Designing an antibody against an EthD family reductase

The target is an EthD family reductase from Alphaproteobacteria: MIVVSVSYPNDPATRFDEAYYLQTHIPMVKQRWSGMGLQSVQVLRGLGTPDGGPAPMRITALLAWDSTEALGRAVEAHGAEIFGDIPNFTDGRPVMQVSEPAG

The starting antibody Fv, numbered sequentially along each chain: VH: QVQLQQSGAELARPGASVKLSCKASGYTFKPPQANWVKQRTGQGLEWIGEIVPVDGDTYYNEKFKGKATLTADKSSSTAYMQLSSLTSEDSAVYFCTRVKLDLWQMGVTLDYWGQGTLVTVSA VL: QAVVTQESALTTSPGETVTLTCRSSTGAITASNLLNWVQEKPDHLFTGLIGGTSNRFPGVPARFSGSLIGDKAALTITGAQTEDEAIYFCALFLSLEQVFGGGTKLTVL

Predicted complex (target, then binder):
Amino acid sequence: MIVVSVSYPNDPATRFDEAYYLQTHIPMVKQRWSGMGLQSVQVLRGLGTPDGGPAPMRITALLAWDSTEALGRAVEAHGAEIFGDIPNFTDGRPVMQVSEPAG
Amino acid sequence: QVQLQQSGAELARPGASVKLSCKASGYTFKPPQANWVKQRTGQGLEWIGEIVPVDGDTYYNEKFKGKATLTADKSSSTAYMQLSSLTSEDSAVYFCTRVKLDLWQMGVTLDYWGQGTLVTVSA
Amino acid sequence: QAVVTQESALTTSPGETVTLTCRSSTGAITASNLLNWVQEKPDHLFTGLIGGTSNRFPGVPARFSGSLIGDKAALTITGAQTEDEAIYFCALFLSLEQVFGGGTKLTVL
């Protein structure tokens, strides 16, 4: 199992349409990729830093996958549709990382 | 190395149908998708649609719905495009191509192109 | 349906810097867009040059660079060469469609 994190920086110069993201984009991700090794999607809304400052990331999605091979095949098959939808909810660039459970 | 081999030139009459093929080789697994692009002489490129053989999903440019039908044979790694109700506007070279996505760079490319199939529609 | 607009033709000379632009009817082209620049040479020889805003693909000469300028995407050739004479397409990959620009014919004299 691996986890892909997709984070959108909380940049005041960018827009983020959270309603579209939750109601259209995330369901599309699930529809396309749940049969291709996507196990779960958890979306986290940034609340702030522990000292009360603004959150560095406005939204972080955590996508659990069976394997890096499954992720690769899913992206090659449907990635253009999924990533091509990003401008419909933001003009910012996501920050992405592939991780594995370490403990 | 990925290679896309397309079927030979087609000569057809108005109102007929033709079926073009694109055979992929050099993949470790089955091809993940196939895209089709139209180019008329002296014109730009038009995306026709995409087929994802693993689930049979298709995506069409609205302009080509009803004109183009995309299918695939997973066992032979071959994608097909049928063009129906041909008119002179359908005379063009048709390419199959592969989309490659680089997640980390928000990068996309059409990194492999078939050699093209000339379709000529004449009375 | 989205429309991608490019200059129809540009002329340059060997050693000069030339910039091709790409504009979308859907709004500004930003870092969130899946953008691709493709070169077509005679006999339908297609080569992907730039993916996203600025990612040059392996084997593409360093004189090719991509950027954003205002609301547009740009492909810049720094020190153009005679072999750069070609048609250059900008493409946007949107959720349910891929949209090519009309192509820019670059002449190098």

Every structure, and every rise, fall or lack of change in affinity, is a computed estimate rather than a measurement.

1. Q: What do heavy-chain Val99Tyr and light-chain Leu34Tyr and Ser95Lys do together? A: Predicted affinity decreases sharply, with no reliable pose. Originally, Val99 grazes target Ala80, Leu34 rests on target Ala80, Phe83 and Gly84, and Ser95 makes a backbone hydrogen bond to that glycine. Larger side chains may crowd this helical surface. The starting design remains the current lead.

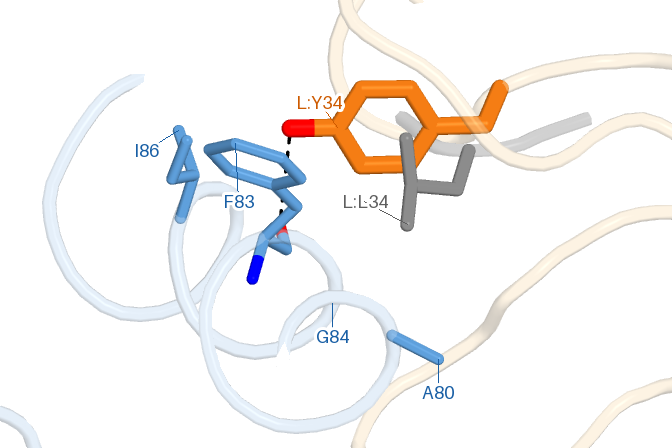
Light-chain Leu34Tyr beside target Ala80, Phe83, Gly84 and Ile86, with the old side chain gray, the new one orange and target residues blue. Throughout, dashed lines are the polar contacts of just the one model drawn; only those that persist from model to model count as bonds in the text.

2. Q: What about heavy-chain Met106Tyr with light-chain Thr30Met and Ser32Leu? A: The modelled interaction gets much weaker, and its geometry is uncertain. Met106, in CDR-H3, lies against target Phe83, Ile86, Arg93 and Pro94, while Thr30 and Ser32 meet target Asp91. Leucine cannot reproduce serine's hydrogen bond to the target's Thr90 backbone, though any of these changes could be responsible.

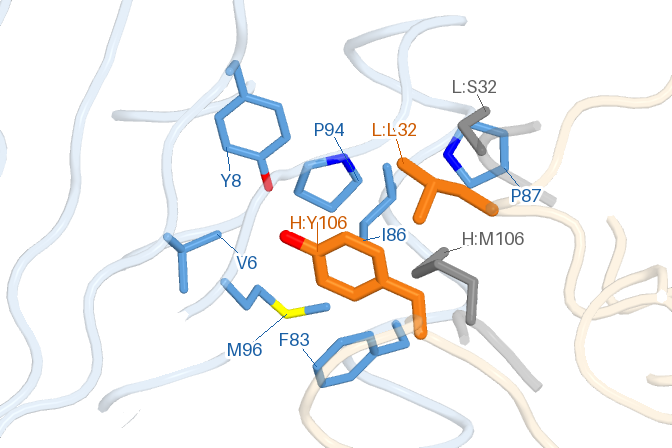
Light-chain Ser32Leu and heavy-chain Met106Tyr overlaid on the earlier pose, near target Phe83, Ile86, Pro87 and Pro94.

3. Q: How do heavy-chain Val52Ile, Val54Ile and Met106Phe fare? A: Predicted affinity increases, making this variant the current lead. In CDR-H2, Ile52 keeps valine's contacts with target Ala77 and His78, and Ile54 settles against the previously grazed target Met36. Phe106 retains methionine's partners and adds target Met96. A backbone hydrogen bond to target Arg93 passes from heavy-chain Trp104 to light-chain Ala31. Fuller hydrophobic packing plausibly helps, but the changes share the credit.

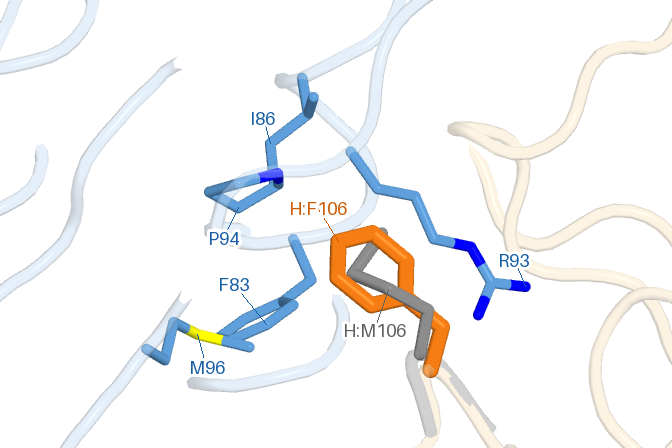
Heavy-chain Met106Phe with target Phe83, Ile86, Arg93, Pro94 and Met96.

4. Q: What happens with heavy-chain Phe106Glu alone? A: The modelled interaction becomes far weaker, leaving no trustworthy pose. Although target Arg93 is nearby, the ring's other neighbours are nonpolar, so burying a carboxylate here is probably costly.

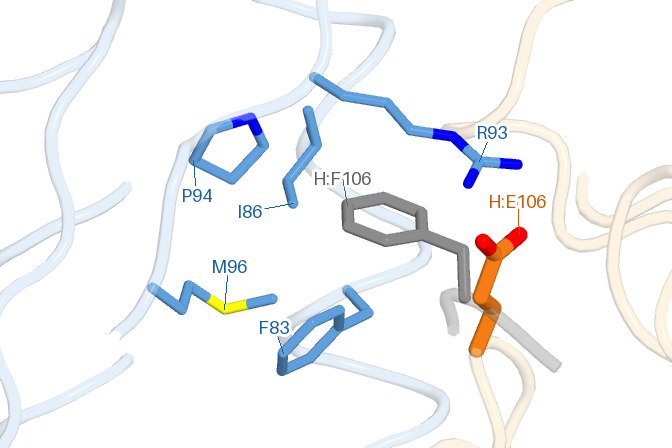
Heavy-chain Phe106Glu overlaid on the earlier pose, among target Phe83, Ile86, Arg93, Pro94 and Met96.

5. Q: How about heavy-chain Asp57Asn and Leu101Met with light-chain Leu94Phe? A: Predicted affinity decreases steeply, and the complex cannot be placed reliably. Neutral asparagine cannot keep Asp57's salt bridge to target Arg32. Methionine may also fit differently where Leu101 meets target Val75, Gly79 and Phe83, and Leu94, which skims target Gly84, gains bulk. Their effects cannot be separated.

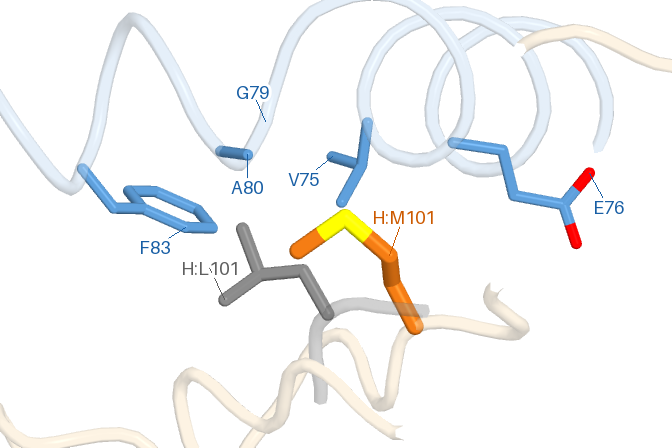
Heavy-chain Leu101Met near target Val75, Glu76, Gly79, Ala80 and Phe83.

6. Q: Where do heavy-chain Tyr59Gln and light-chain Thr53Asp and Leu96Phe take the design? A: To a much weaker modelled interaction, without a dependable structure. Tyr59 hydrogen-bonds to target Arg32 and Glu81, which shorter glutamine may struggle to reach. Thr53 and Leu96 only brush target Arg93 and Glu81, respectively, making the tyrosine change a plausible but unproven cause.

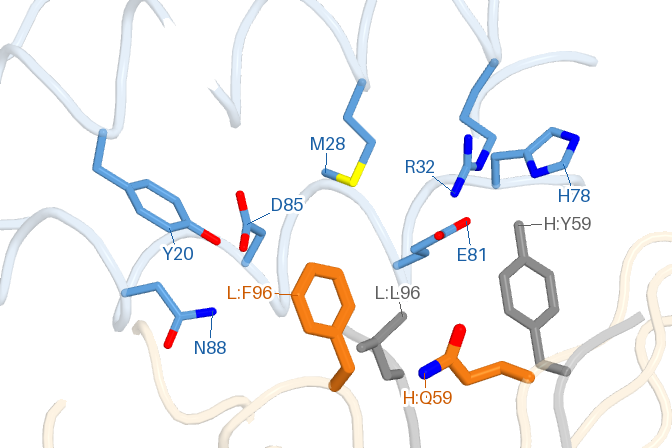
Heavy-chain Tyr59Gln and light-chain Leu96Phe near target Arg32, His78, Glu81 and Asp85.

7. Q: What follows from heavy-chain Asp55Gly plus light-chain Asn33Thr and Leu94Met? A: A large decrease in predicted affinity, with the pose unresolved. Glycine removes Asp55's hydrogen bond to target His78 and may loosen CDR-H2. Asn33 and Leu94 have only glancing contacts, with target Pro87 and Gly84, so these offer little explanation.

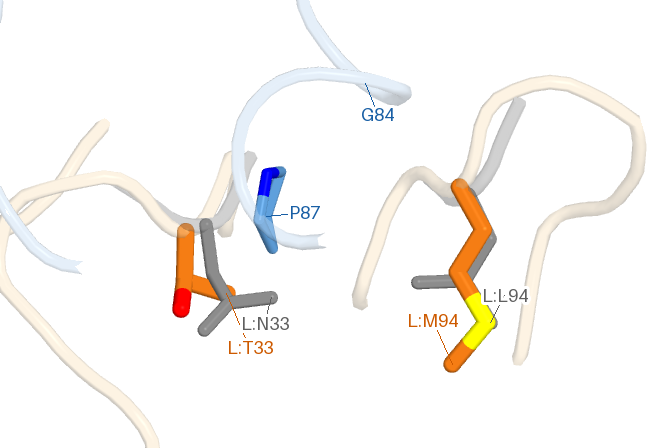
Light-chain Leu94Met and Asn33Thr with target Gly84 and Pro87.

8. Q: What if heavy-chain Asp55Asn and Trp104Leu accompany light-chain Ser95Arg? A: The modelled interaction gets considerably weaker, and no convincing pose emerges. Asp55 loses its charge beside target His78. Leucine offers less surface than Trp104 spreads over target Met96, Gln97 and Val98, and arginine may be too long for Ser95's place against target Asp85, despite the complementary charge.

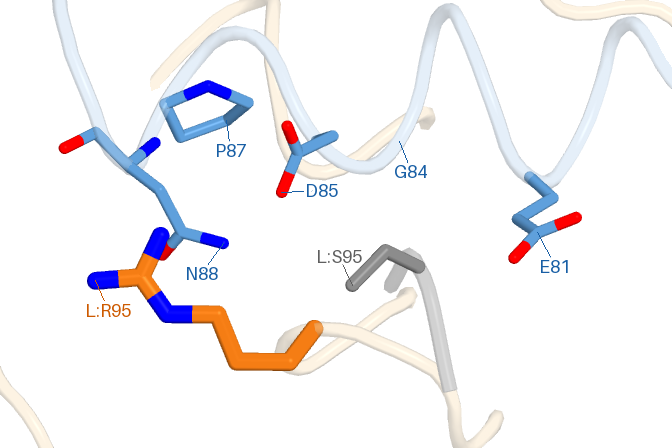
Light-chain Ser95Arg overlaid on the earlier pose, near target Glu81, Gly84, Asp85, Pro87 and Asn88.

9. Q: What does light-chain Leu34Tyr do by itself? A: Predicted affinity decreases dramatically, with no credible pose. This CDR-L1 leucine sits against target Phe83 and Gly84, where a rigid ring and hydroxyl probably lack room. The same change may account for the first variant's result.

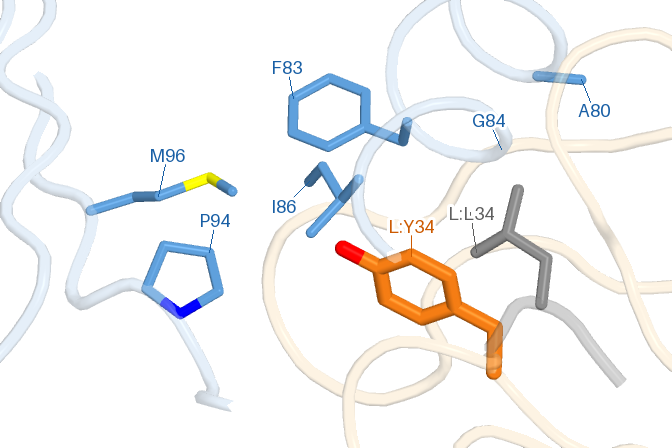
Light-chain Leu34Tyr near target Ala80, Phe83, Gly84 and Ile86.

10. Q: And heavy-chain Phe106Leu? A: The modelled interaction gets weaker. Leucine keeps target Phe83 but loses Ile86, Arg93, Pro94 and Met96. The heavy-chain Asp57 salt bridge also disappears, and the bond to target Arg93 reverts from light-chain Ala31 to heavy-chain Trp104. Being hydrophobic seems insufficient here without the reach to fill the site.

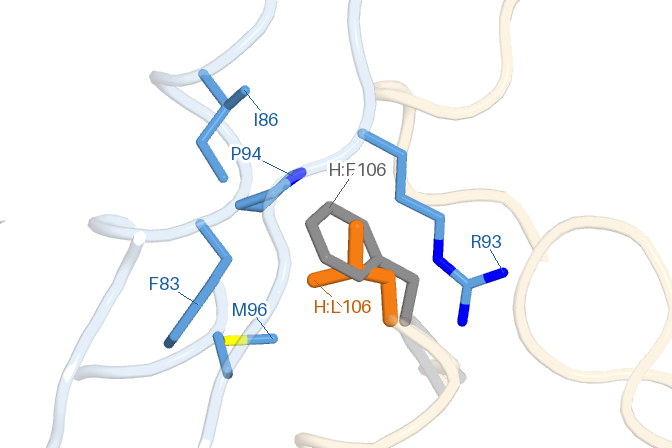
Heavy-chain Phe106Leu with target Phe83, Ile86, Arg93, Pro94 and Met96.

11. Q: What is the effect of heavy-chain Phe29Glu? A: Predicted affinity is essentially unchanged, and the current lead stays. The CDR-H1 phenylalanine only grazes target Arg73 and glutamate finds no lasting partner, suggesting a peripheral position.

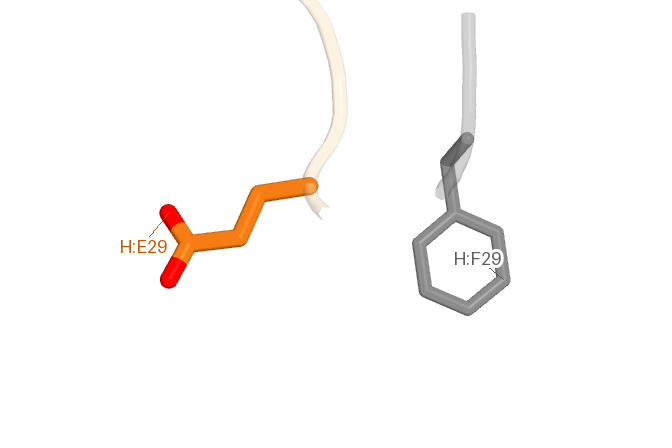
Heavy-chain Phe29Glu, with the old binder overlaid on the new pose and no target residue close enough to draw.

12. Q: How do heavy-chain Ile52Lys and Tyr59Phe combine with light-chain Leu96Tyr? A: They make the modelled interaction far weaker and its arrangement doubtful. Lysine puts a charge where Ile52 nestles against target Ala77 and His78, and phenylalanine lacks Tyr59's hydroxyl for bonding to target Arg32 and Glu81. Either could matter, as could added bulk where Leu96 skims that glutamate.

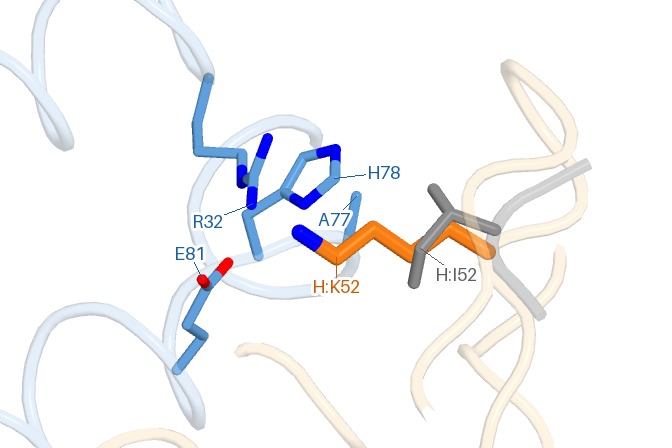
Heavy-chain Ile52Lys overlaid on the earlier pose, near target Arg32, Ala77, His78 and Glu81.

13. Q: What comes of light-chain Ser95Asn? A: Predicted affinity decreases. Serine's contact with target Asp85 is lost, and asparagine makes no steady replacement, although light-chain Phe93 and Leu96 now rest on target Ala80 and Glu81. Together with the lysine and arginine variants, this suggests that a small residue suits this CDR-L3 position.

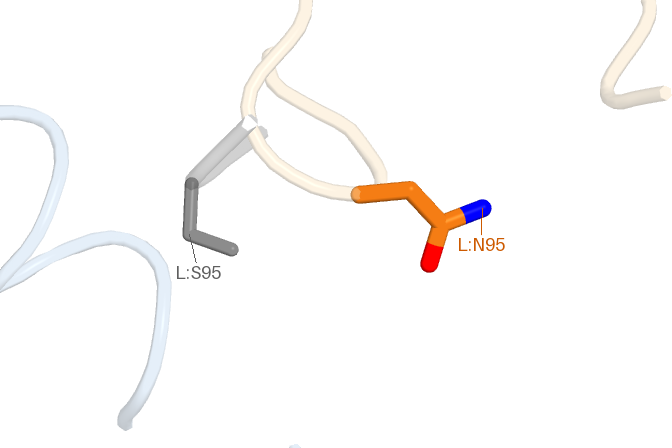
Light-chain Ser95Asn, with the old binder overlaid on the new pose and no target residue close enough to draw.

14. Q: What does light-chain Thr53Ile bring? A: The modelled interaction gets stronger, and this becomes the current lead. Both residues merely brush target Arg93 from CDR-L2, so local contacts do not explain it. The effect may be indirect: heavy-chain Leu103 gains target Gly79 and Trp104 gains target Leu71 and Val75, while Leu101 leaves target Val75, Gly79 and Phe83.

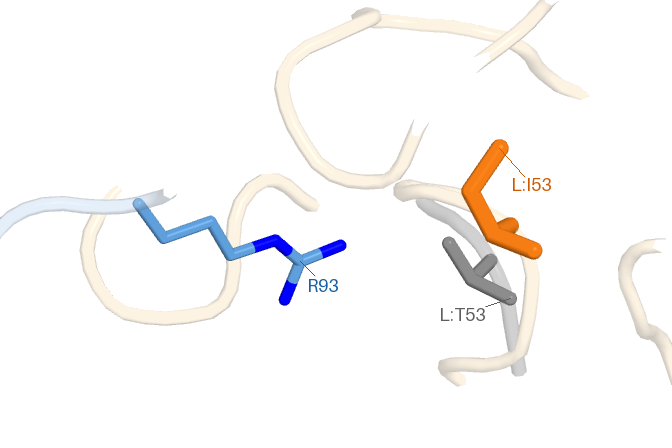
Light-chain Thr53Ile beside target Arg93.

15. Q: How do light-chain Thr30Val, Asn33His and Leu96Asn perform? A: Predicted affinity increases, and all are carried into the current lead. Val30 keeps threonine's contact with target Asp91, His33 keeps asparagine's with target Pro87, and Asn96 gives up a faint touch on target Glu81. Light-chain Ser32 newly meets target Ile86 and Pro87, so CDR-L1 may sit more snugly, though no single change can be credited.

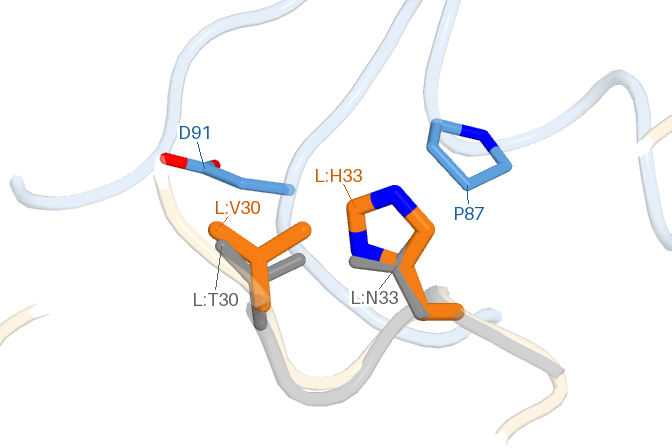
Light-chain Thr30Val and Asn33His with target Pro87 and Asp91.

16. Q: What about heavy-chain Asp55Asn and Gly107Ser with light-chain Ser54Ile? A: The modelled interaction holds about level, so none is kept. Asn55 loses the hydrogen bond to target His78, and neither of the other positions engages the target before or after. CDR-H2 packing thins, perhaps offset by a new backbone bond between light-chain Ala31 and target Asp91. Asp55's bond thus appears dispensable in this setting.

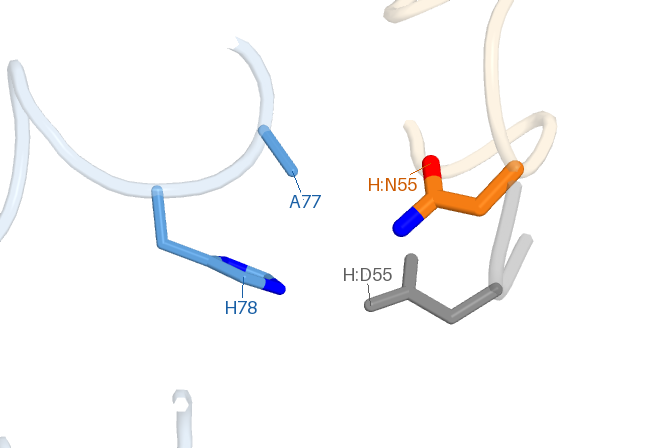
Heavy-chain Asp55Asn beside target Ala77 and His78.

17. Q: What results from heavy-chain Pro53Ala with light-chain Ser54Ile and Phe93Tyr? A: Predicted affinity hardly moves, and the current lead stands. The first two positions stay clear of the target, while Tyr93 trades a light touch on target Gly84 for packing on Ala80. Heavy-chain Tyr59 gains a hydrogen bond to target Arg32 as light-chain Ser95 leaves target Asp85, possibly an even exchange.

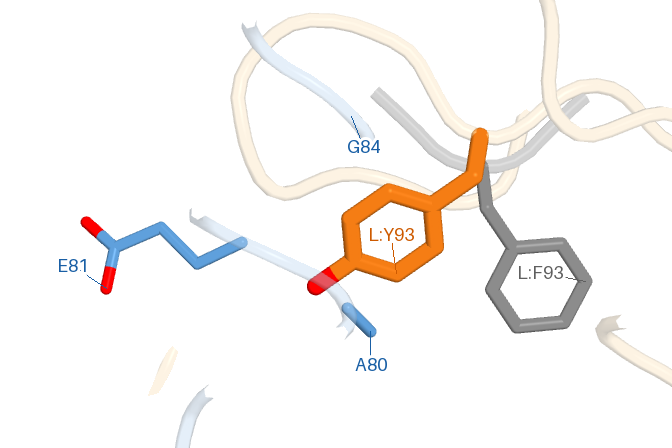
Light-chain Phe93Tyr near target Ala80, Glu81 and Gly84.

The best design is variant 15, with a confidently modelled interface and far higher predicted affinity than the start. It carries heavy-chain Val52Ile, Val54Ile and Met106Phe, and light-chain Thr30Val, Asn33His, Thr53Ile and Leu96Asn: VH: QVQLQQSGAELARPGASVKLSCKASGYTFKPPQANWVKQRTGQGLEWIGEIIPIDGDTYYNEKFKGKATLTADKSSSTAYMQLSSLTSEDSAVYFCTRVKLDLWQFGVTLDYWGQGTLVTVSA VL: QAVVTQESALTTSPGETVTLTCRSSTGAIVASHLLNWVQEKPDHLFTGLIGGISNRFPGVPARFSGSLIGDKAALTITGAQTEDEAIYFCALFLSNEQVFGGGTKLTVL

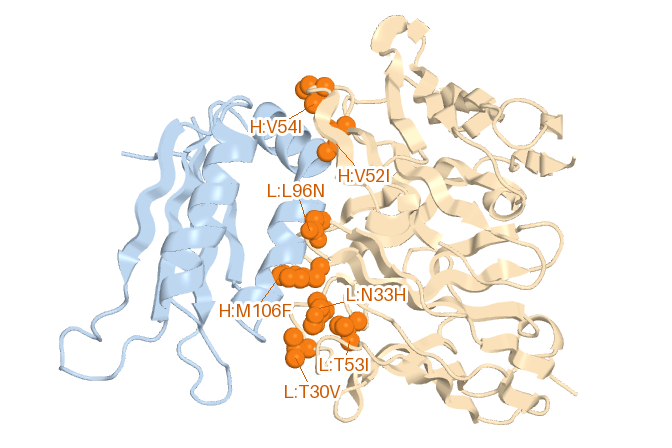
The final complex, with the target pale blue, the binder pale orange and side chains that differ from the start as orange spheres.

For this target, the predictions favor a hydrophobic core around its Phe83. Heavy-chain Phe106 covers target Phe83, Ile86, Arg93 and Pro94, flanked by heavy-chain Leu103 and Trp104 and light-chain Leu34. Around target Arg32, His78 and Glu81, they favor an acidic heavy-chain Asp57 and a hydrogen-bonding Tyr59, with nonpolar Ile52 and Ile54 alongside, although this evidence comes from combined changes. In the light chain, small Ser32 and Ser95 suit the target's Thr90 loop and Asp85, respectively, and Ile53 seems to help indirectly.

The clearest changes to avoid are glutamate or leucine at heavy-chain 106, tyrosine at light-chain 34 and asparagine at light-chain 95. Each lowers predicted affinity on its own.